Scientist: The target is cyclin-dependent kinase 2-interacting protein-like isoform X1, from Aculeata: MNKAQFSPVSKISPPAKMAQGRNLTGSARHIRDLTADIHASIQQWNTLHLQGVTLLKNITLAKQDESYSPSLQELCDELEIICNGLDDVVLNLGQITHQMKITTSLDNSTHKLFATWPRTKFGQVAESIYNAYSREVKVKCKILEDAAHYCSESWKMLFLASWVHQPLLSEDLTVLLESMLIETGHR

The starting binder is a nanobody, numbered sequentially along its chain: EVQLVESGGGLVQPGGSLRLSCAASGRTDGIVFMGWYRQAPGKGRELVAGINAGIGVTGYADSVKGRFTISRDNAKNTLYLQMNSLRPEDTAVYYCAFGILEGSGGPDTLFDYWGQGTLVTVSS

Co-folded model of the target and the binder:
């Protein structure tokens, strides 16, 4: 009877000598944890995104003419901090993607780590998410640079709508993330 | 590398109409912002119309709002500017501009690539 084989995917740290072959439980647990890290990073993005919506609305309200006031500068400085935070989320997603690809390739195995996904799909989905957020943050940075320079209502609407709607973050990404959360047992 | 070729400029009388076209070729994946700007002799550049490629929301300078319409053909990566009720002060060289994620314009501008321009002359 081998009690050391109790589900090491749960909360325990198994001994290092668990496997004369590969430790699929260790890799599966790491992929599950990396998936949670992707989800947490996207939740942080959403928080910063919504704070940016408020700041951008206030910038458009403060911009009454072609002039550039100290109070407008303060709002732009705050939006820049938001954009820097979004950049940090993207960097983190890139690091998680790298770790996902390494973890799924550690042992030349083609065995599934979970119920349905091939091992390579985890890195592919993580990379799709990373690439989309990497592209979206560049849009937000372009908006940051130009939004305070225009006072026409149609320009203000263009910038605000572009920030709010996040056109490079498709509904497919939400489906991919939920599928990965389901596959790794978070749902 | 993206190349932009404008066409449709010409001489027109006040009150007339023209339609400008901008054909894009090369690596056009990741286009985010498209726009038209103009430069009259001795003046700086003015952004007259813009569109977010992903959501279709448009913006216009006050001087052309209600007279100019920006549009695009997603399948052909072609940008249009319909100019109605033209006035002599609309005389300028019109440039199309694209902002893409891999462009050389840097992170502080909406647009990374510009075409060679097409001349619009409005004269009675």
């Amino acid at each position: 009877m081998n009690k050391a084989q109790f589900s090491p995917v749960s909360k325990i740290s198994p001994p290092a000598k668990m496997a004369q072959g590969r430790n699929l439980t260790g890799s599966a647990r790491h992929i599950r944890d990396l998936t949670a890290d992707i989800h947490a990073s996207i939740q942080q993005w959403n928080t910063l995104h919504l704070q940016g919506v408020t700041l951008l609305k206030n910038i458009t309200l403060a911009k009454q003419d072609e002039s550039y006031s100290p109070s407008l500068q303060e709002l732009c400085d705050e939006l820049e901090i938001i954009c820097n935070g979004l950049d940090d989320v993207v960097l983190n997603l890139g690091q998680i993607t790298h770790q996902m690809k390494i973890t799924t390739s550690l042992d030349n195995s083609t065995h599934k780590l979970f119920a349905t996904w091939p091992r390579t799909k985890f890195g592919q989905v993580a990379e799709s998410i990373y690439n989309a957020y990497s592209r979206e943050v560049k849009v937000k940075c372009k908006i940051l640079e130009d939004a305070a320079h225009y006072c026409s209502e149609s320009w203000k609407m263009l910038f605000l709508a572009s920030w709010v709607h996040q056109p490079l973050l498709s509904e497919d990404l939400t489906v991919l993330l939920e599928s990965m959360l389901i596959e790794t047992g978070h749902r | 590398e993206v190349q932009l070729v404008e066409s449709g400029g010409g001489l027109v009388q006040p009150g007339g109409s023209l339609r400008l076209s901008c054909a894009a070729s090369g690596r056009t994946d990741g286009i985010v912002f498209m726009g038209w700007y103009r430069q009259a002799p001795g003046k700086g550049r003015e952004l007259v119309a813009g569109i977010n490629a992903g959501i279709g929301v448009t913006g216009y300078a006050d001087s052309v709002k209600g007279r100019f319409t920006i549009s695009r053909d997603n399948a052909k990566n072609t940008l249009y500017l319909q100019m109605n009720s033209l006035r002599p002060e609309d005389t300028a060289v019109y440039y199309c501009a694209f902002g893409i994620l891999e462009g050389s314009g840097g992170p502080d501008t909406l647009f990374d690539y510009w075409g060679q321009g097409t001349l619009v002359t409005v004269s009675s």

All structures and binding changes here are computational predictions, not observations.

Does mutating the binder's Phe33 to Tyr, in CDR1, weaken the interaction?

Colleague: Yes, it is predicted to weaken it greatly. Phe33 rests against the target's Val139, Lys142 and Ser162, whereas the mutant cannot be placed reliably. The added hydroxyl may be hard to accommodate in this design, so Phe stays.

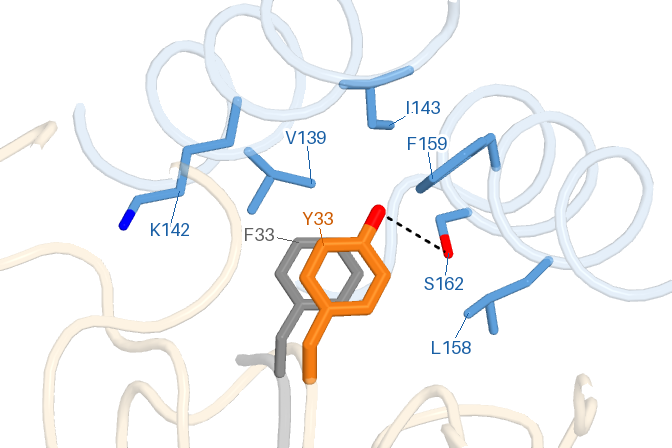
Phe33 to Tyr, with the old side chain in gray, the new one in orange and target residues, including Val139, Lys142 and Ser162, in blue. Only one of the repeated predictions is pictured each time, with dashes for its possible hydrogen bonds; some don't hold up in repeat predictions, and the text doesn't count them.

Scientist: Would you expect Thr109 to Glu, in CDR3, to destabilise the complex?

Colleague: No, the complex is predicted to be more stable. Both residues make a backbone hydrogen bond to target Lys142, while binder Tyr60 and Leu110 lose theirs to target Ser152 and Asp146, respectively. These contacts don't explain the gain, though a negative charge may suit the nearby lysines. This mutant becomes the current lead.

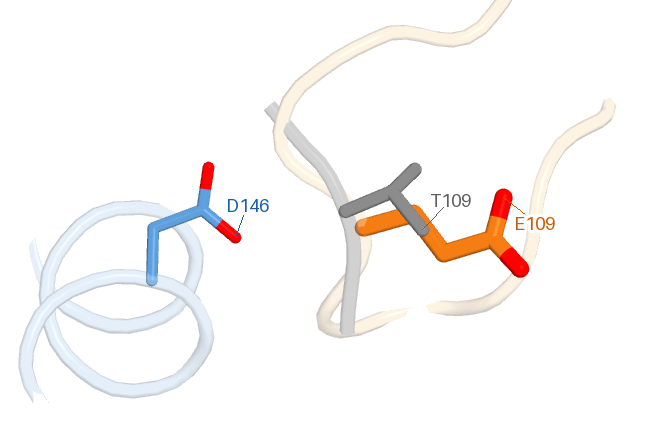
Thr109 to Glu, shown with target Asp146.

Scientist: With Glu109 in place, is the Phe33 to Tyr mutant a stronger binder?

Colleague: No, its predicted binding is far weaker. In the current lead, Phe33 touches target Ile143 as well as Val139, Lys142 and Ser162. Tyr again leaves the binding arrangement uncertain, so Glu109 alone does not appear to help the hydroxyl fit.

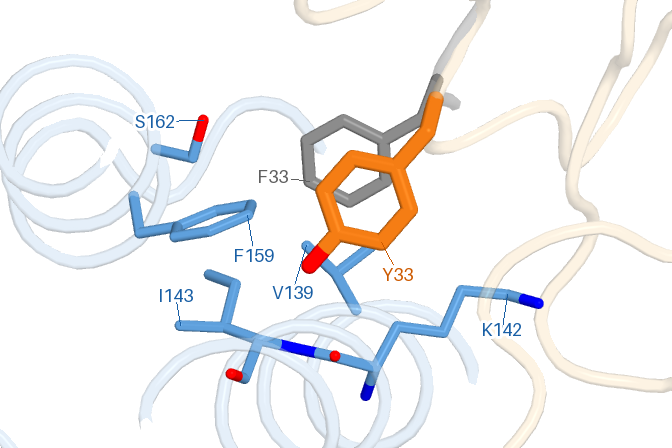
Phe33 to Tyr, overlaid on the earlier design's pose, with target Val139, Lys142, Ile143 and Ser162.

Scientist: Does combining Phe33 to Asn with Gly50 to Val, in CDR2, weaken the interaction?

Colleague: Yes, the computed interaction is much weaker, with no dependable pose. Asn removes the ring that lies against target Val139 and Ile143. Binder Gly50 only grazes target Trp155 and Leu158, and Val may crowd them. This pair alone cannot show which mutation is responsible.

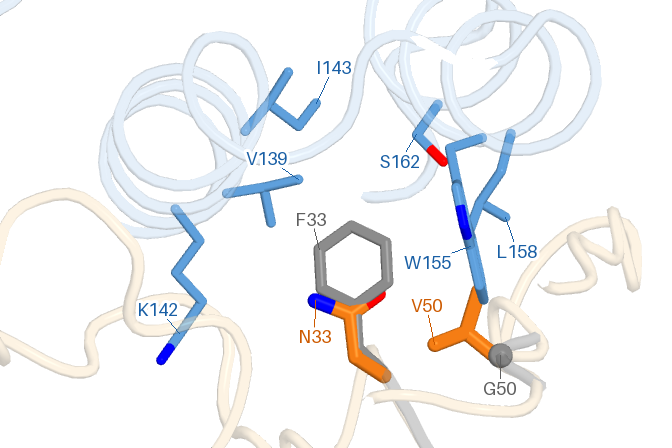
Phe33 to Asn and Gly50 to Val, overlaid on the earlier pose, with target Val139, Ile143, Trp155 and Leu158.

Scientist: Would Phe33 to Asn by itself destabilise the complex?

Colleague: Yes, a large loss of stability is expected even with Gly50 intact. Again no convincing pose emerges. A small polar amide probably cannot replace the ring's packing against target Val139, Lys142, Ile143 and Ser162.

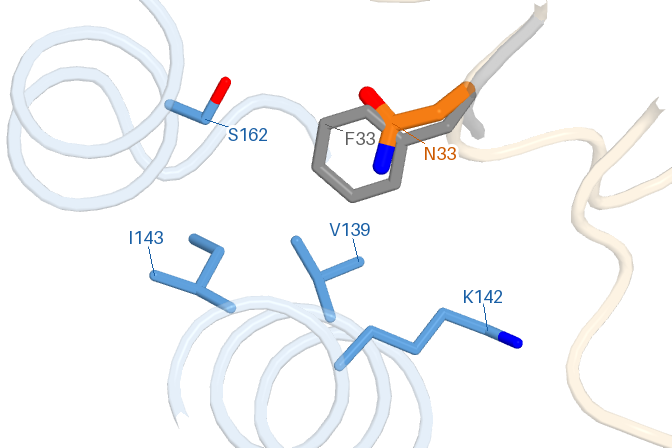
Phe33 to Asn, overlaid on the earlier pose, with target Val139, Lys142, Ile143 and Ser162.

Scientist: Does Gly99 to Pro, in CDR3, make a stronger binder?

Colleague: Yes, it is predicted to be stronger. Gly99 hardly reaches target Lys142, whereas Pro packs against it and may also stiffen the loop. Binder Asp108 gains packing and a salt bridge with target Arg135, and framework Leu47 gains a backbone hydrogen bond to target Tyr150. In exchange, target Lys142 loses its contacts with binder Phe33 and Glu109, and binder Leu110 leaves target Phe159. The current lead now carries Pro99 and Glu109.

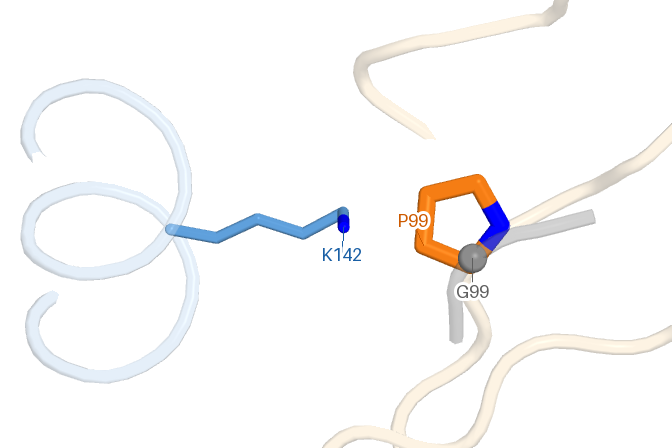
Gly99 to Pro, shown with target Lys142.

Scientist: Does Asp108 to Lys, in the same loop, weaken the interaction?

Colleague: Yes, modelled binding drops sharply, and the mutant has no reliable pose. Asp108 pairs with target Arg135, so reversing its charge probably turns attraction into repulsion.

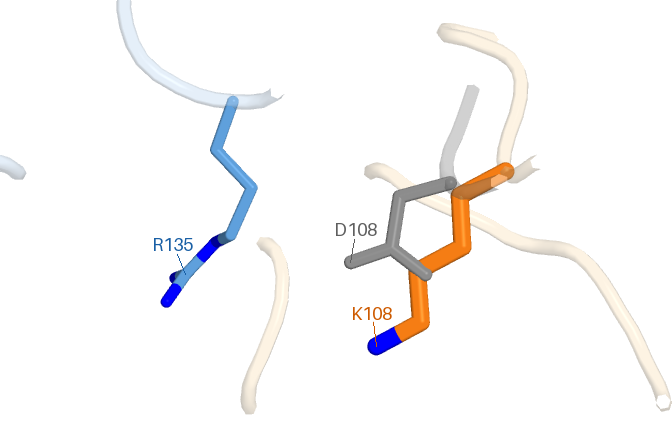
Asp108 to Lys, shown with target Arg135.

Scientist: Would you expect Val57 to Leu, in CDR2, to destabilise the complex?

Colleague: Yes, the prediction is a far less stable complex. Val57 nestles against Met157, Leu158 and Ala161 on a target helix, while the mutant's placement is uncertain. Leu is also hydrophobic, but may be too long for this spot.

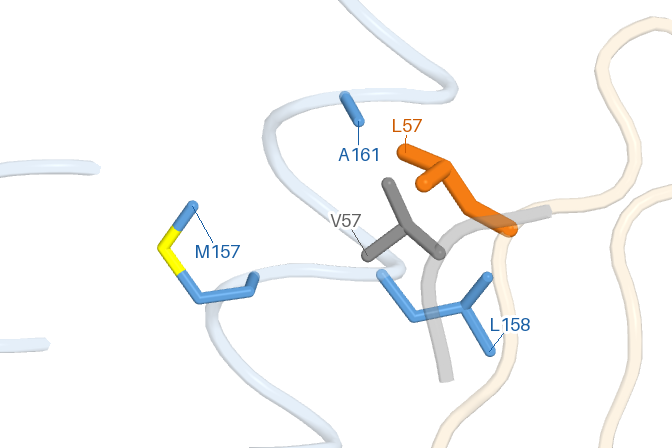
Val57 to Leu, shown with target Met157, Leu158 and Ala161.

Scientist: Is the Val57 to Ile mutant a stronger binder?

Colleague: No, it too is computed to be far weaker. Ile keeps the contact with target Ala161 but loses Met157 and Leu158, and binder Leu47 loses its backbone hydrogen bond to target Tyr150. Since Ile branches like Val, both mutants suggest that even one extra carbon spoils the fit. Val57 stays.

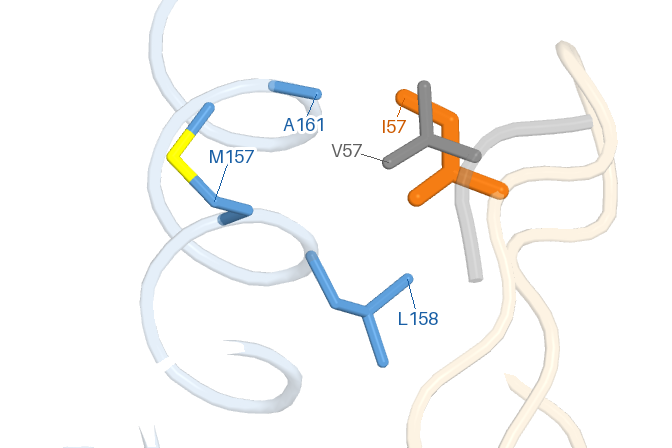
Val57 to Ile, shown with target Met157, Leu158 and Ala161.

Scientist: Do Gly30 to Asn and Phe33 to Tyr together, both in CDR1, weaken the interaction?

Colleague: No, the predicted interaction tightens greatly. In the current lead, Phe33 touches target Ile143, Leu158 and Ser162. Tyr keeps those, adds Lys142, Asp146 and Phe159, and hydrogen bonds to Asp146. Binder Gly30 just brushes target Arg135, and Asn30 has no lasting target contact. Nearby, binder Ile31 gains packing against target Leu168, and binder Val32 against target Lys142 and Ile143. Both mutations enter the current lead, though this mutant cannot divide the credit between them.

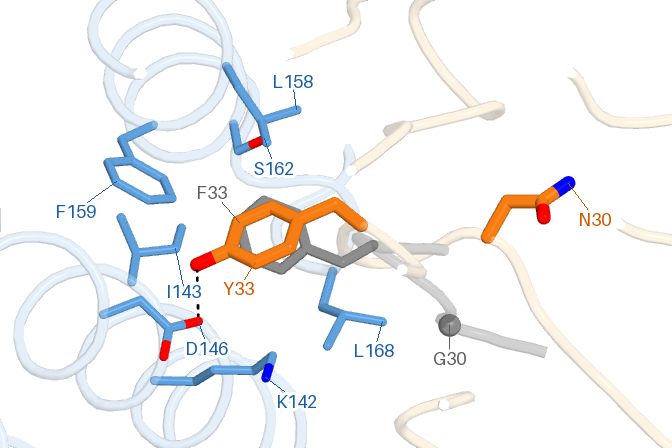
Gly30 to Asn and Phe33 to Tyr, with target residues including Lys142, Asp146, Phe159 and Leu168.

Scientist: Would reverting Tyr33 to Phe, while keeping Asn30, destabilise the complex?

Colleague: Yes, modelled stability falls steeply. Phe touches target Val139, Ile143 and Ser162, but cannot hydrogen bond to Asp146. The new packing by binder Ile31 and Val32 disappears too, although Asn30 gains a hydrogen bond to target Arg135. So the hydroxyl matters here, despite being harmful earlier. Pro99, Asn30 or both may shape the loops so that it finds a partner.

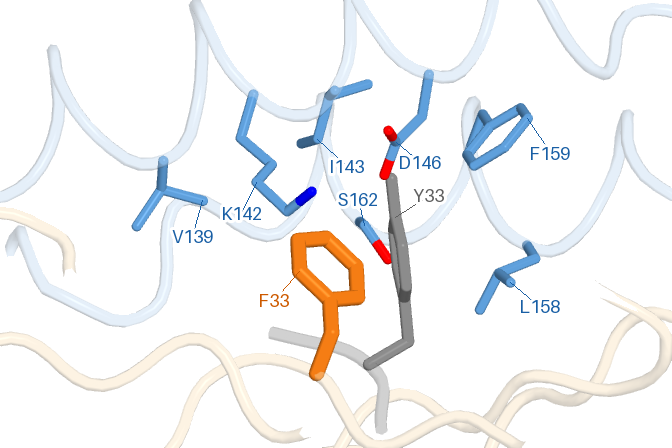
Tyr33 to Phe, with target residues including Val139, Ile143, Asp146 and Ser162.

Scientist: Is the Tyr33 to Leu mutant a stronger binder?

Colleague: No, it is expected to bind far more weakly. Of Tyr's target partners, Leu keeps only Leu158. The binder shifts, its Val32 trades target Lys142 and Ile143 for Pro167, and its Ala61 leaves target Trp155. Hydrophobicity alone seems insufficient without the ring's reach and the hydroxyl.

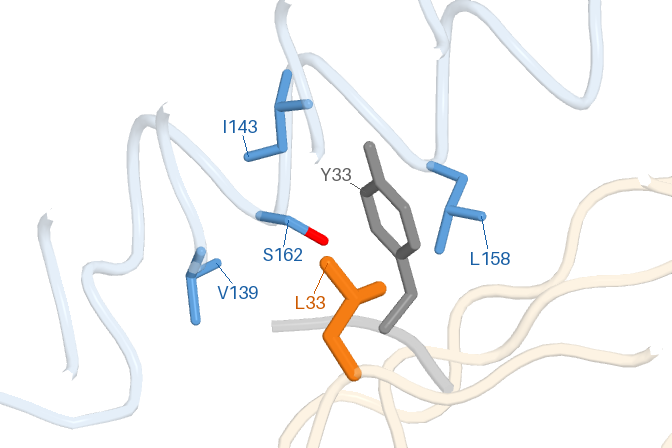
Tyr33 to Leu, with the old binder overlaid on the new pose, beside target Val139, Ile143, Leu158 and Ser162.

Scientist: Does Leu110 to Ser, in CDR3, weaken the interaction?

Colleague: Yes, the predicted weakening is large. Leu110 lies against target Lys138 and Lys142, probably using their hydrocarbon stems, while small, polar Ser holds no steady contact. The binder moves, and its Ile31 and Val32 lose packing. New contacts from binder Val32 to target Leu168 and binder Tyr37 to target Lys142 apparently cannot compensate.

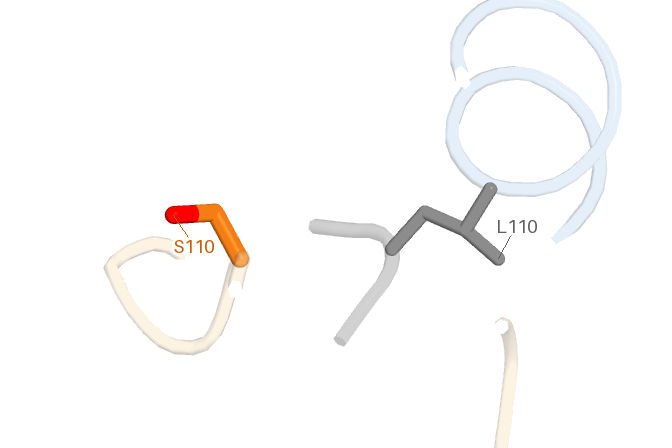
Leu110 to Ser, with the old binder overlaid on the new pose.

Scientist: Would you expect Leu101 to Asn, also in CDR3, to destabilise the complex?

Colleague: Yes, the computed complex is much less stable. Leu101 leans on target Arg135 and Lys138, whereas Asn finds no consistent partner. The pose changes, with binder Val32 leaving target Val139 and Lys142 and replacing binder Ile31 at target Leu168. Here too, charged target side chains seem to offer a surface for nonpolar packing.

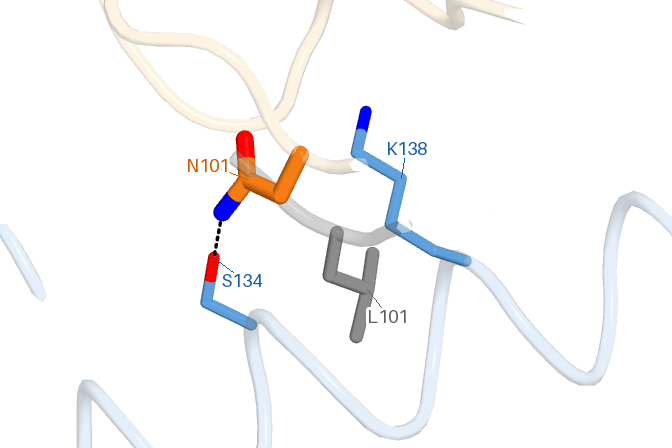
Leu101 to Asn, with the old binder overlaid on the new pose, beside target Ser134 and Lys138.

Scientist: Does Ile31 to Leu in CDR1, with Gly59 to Tyr in CDR2, make a stronger binder?

Colleague: No, predicted binding is far weaker, and the pose is unresolved. Ile31 sits against target Val139 and Leu168, while Gly59 skims target Ser154, Trp155 and Leu158. Tyr may be too bulky there, or Leu's different branching may disturb CDR1 packing, but the effects cannot be separated.

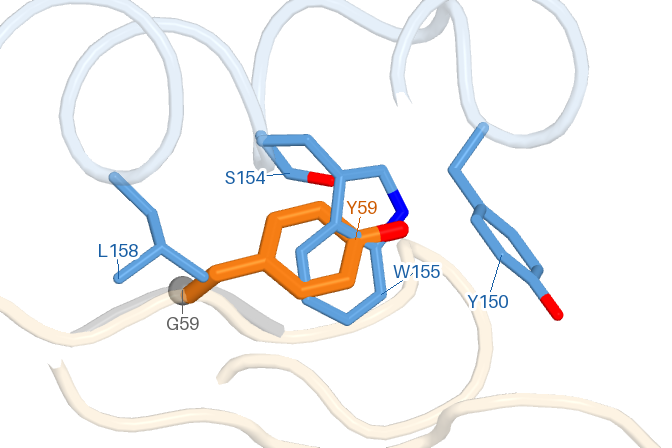
Gly59 to Tyr, overlaid on the earlier pose, with target Tyr150, Ser154, Trp155 and Leu158.

Scientist: Does Asp108 to Glu, in CDR3, weaken the interaction?

Colleague: No, the modelled interaction is essentially unaffected. Glu preserves both the packing and the salt bridge with target Arg135. Alongside the Lys mutant, this suggests that charge matters more than length. The current lead keeps Asp108.

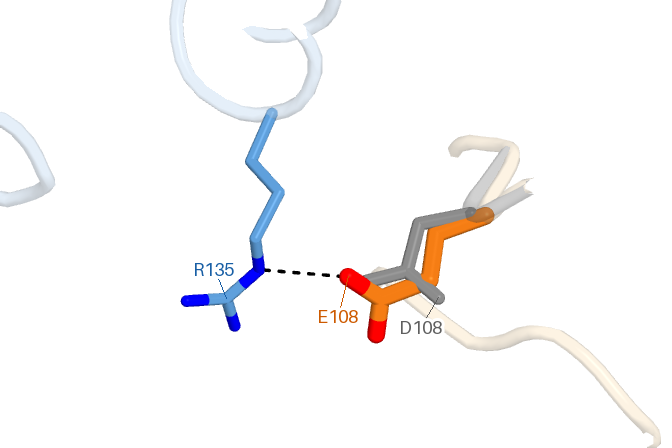
Asp108 to Glu, shown with target Arg135.

Scientist: Which design is best overall?

Colleague: The one carrying Gly30 to Asn, Phe33 to Tyr, Gly99 to Pro and Thr109 to Glu. It has a confidently modelled interface and is predicted to bind far better than the starting nanobody.

Its sequence is: EVQLVESGGGLVQPGGSLRLSCAASGRTDNIVYMGWYRQAPGKGRELVAGINAGIGVTGYADSVKGRFTISRDNAKNTLYLQMNSLRPEDTAVYYCAFPILEGSGGPDELFDYWGQGTLVTVSS

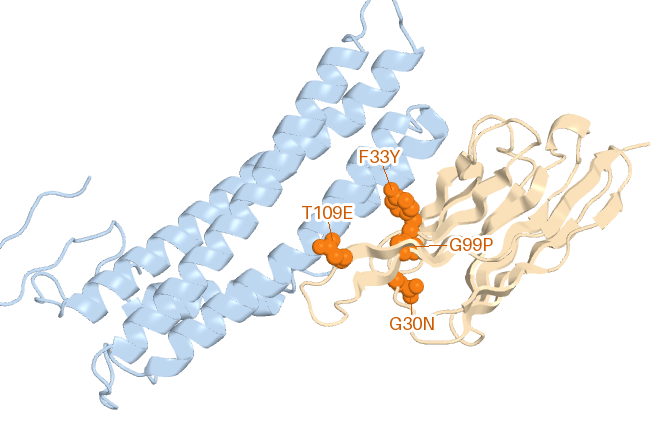
The whole final complex, with the target in pale blue, the binder in pale orange and the side chains that differ from the start as orange spheres.

Scientist: What does this target want from a binder?

Colleague: The predictions favor Tyr at binder position 33, packing among target Ile143, Leu158 and Phe159 and hydrogen bonding to Asp146, though that benefit appears only in the design that also has Pro99 and Asn30. In CDR3, they favor Pro99, Leu101 and Leu110 for nonpolar packing along target Arg135, Lys138 and Lys142. Acidic binder residues complement those same charges: Asp or Glu at 108 pairs with Arg135, Glu109 with Lys138 and the unvaried Asp112 with Lys142. In CDR2, compact Val57 suits target Met157, Leu158 and Ala161.

On the binder, the predictions argue against a positive charge at 108, small polar replacements at 101 or 110, larger side chains at 57, and losing the ring at 33. Enlarging Gly50 or Gly59 also looks risky, although each is changed only alongside another mutation.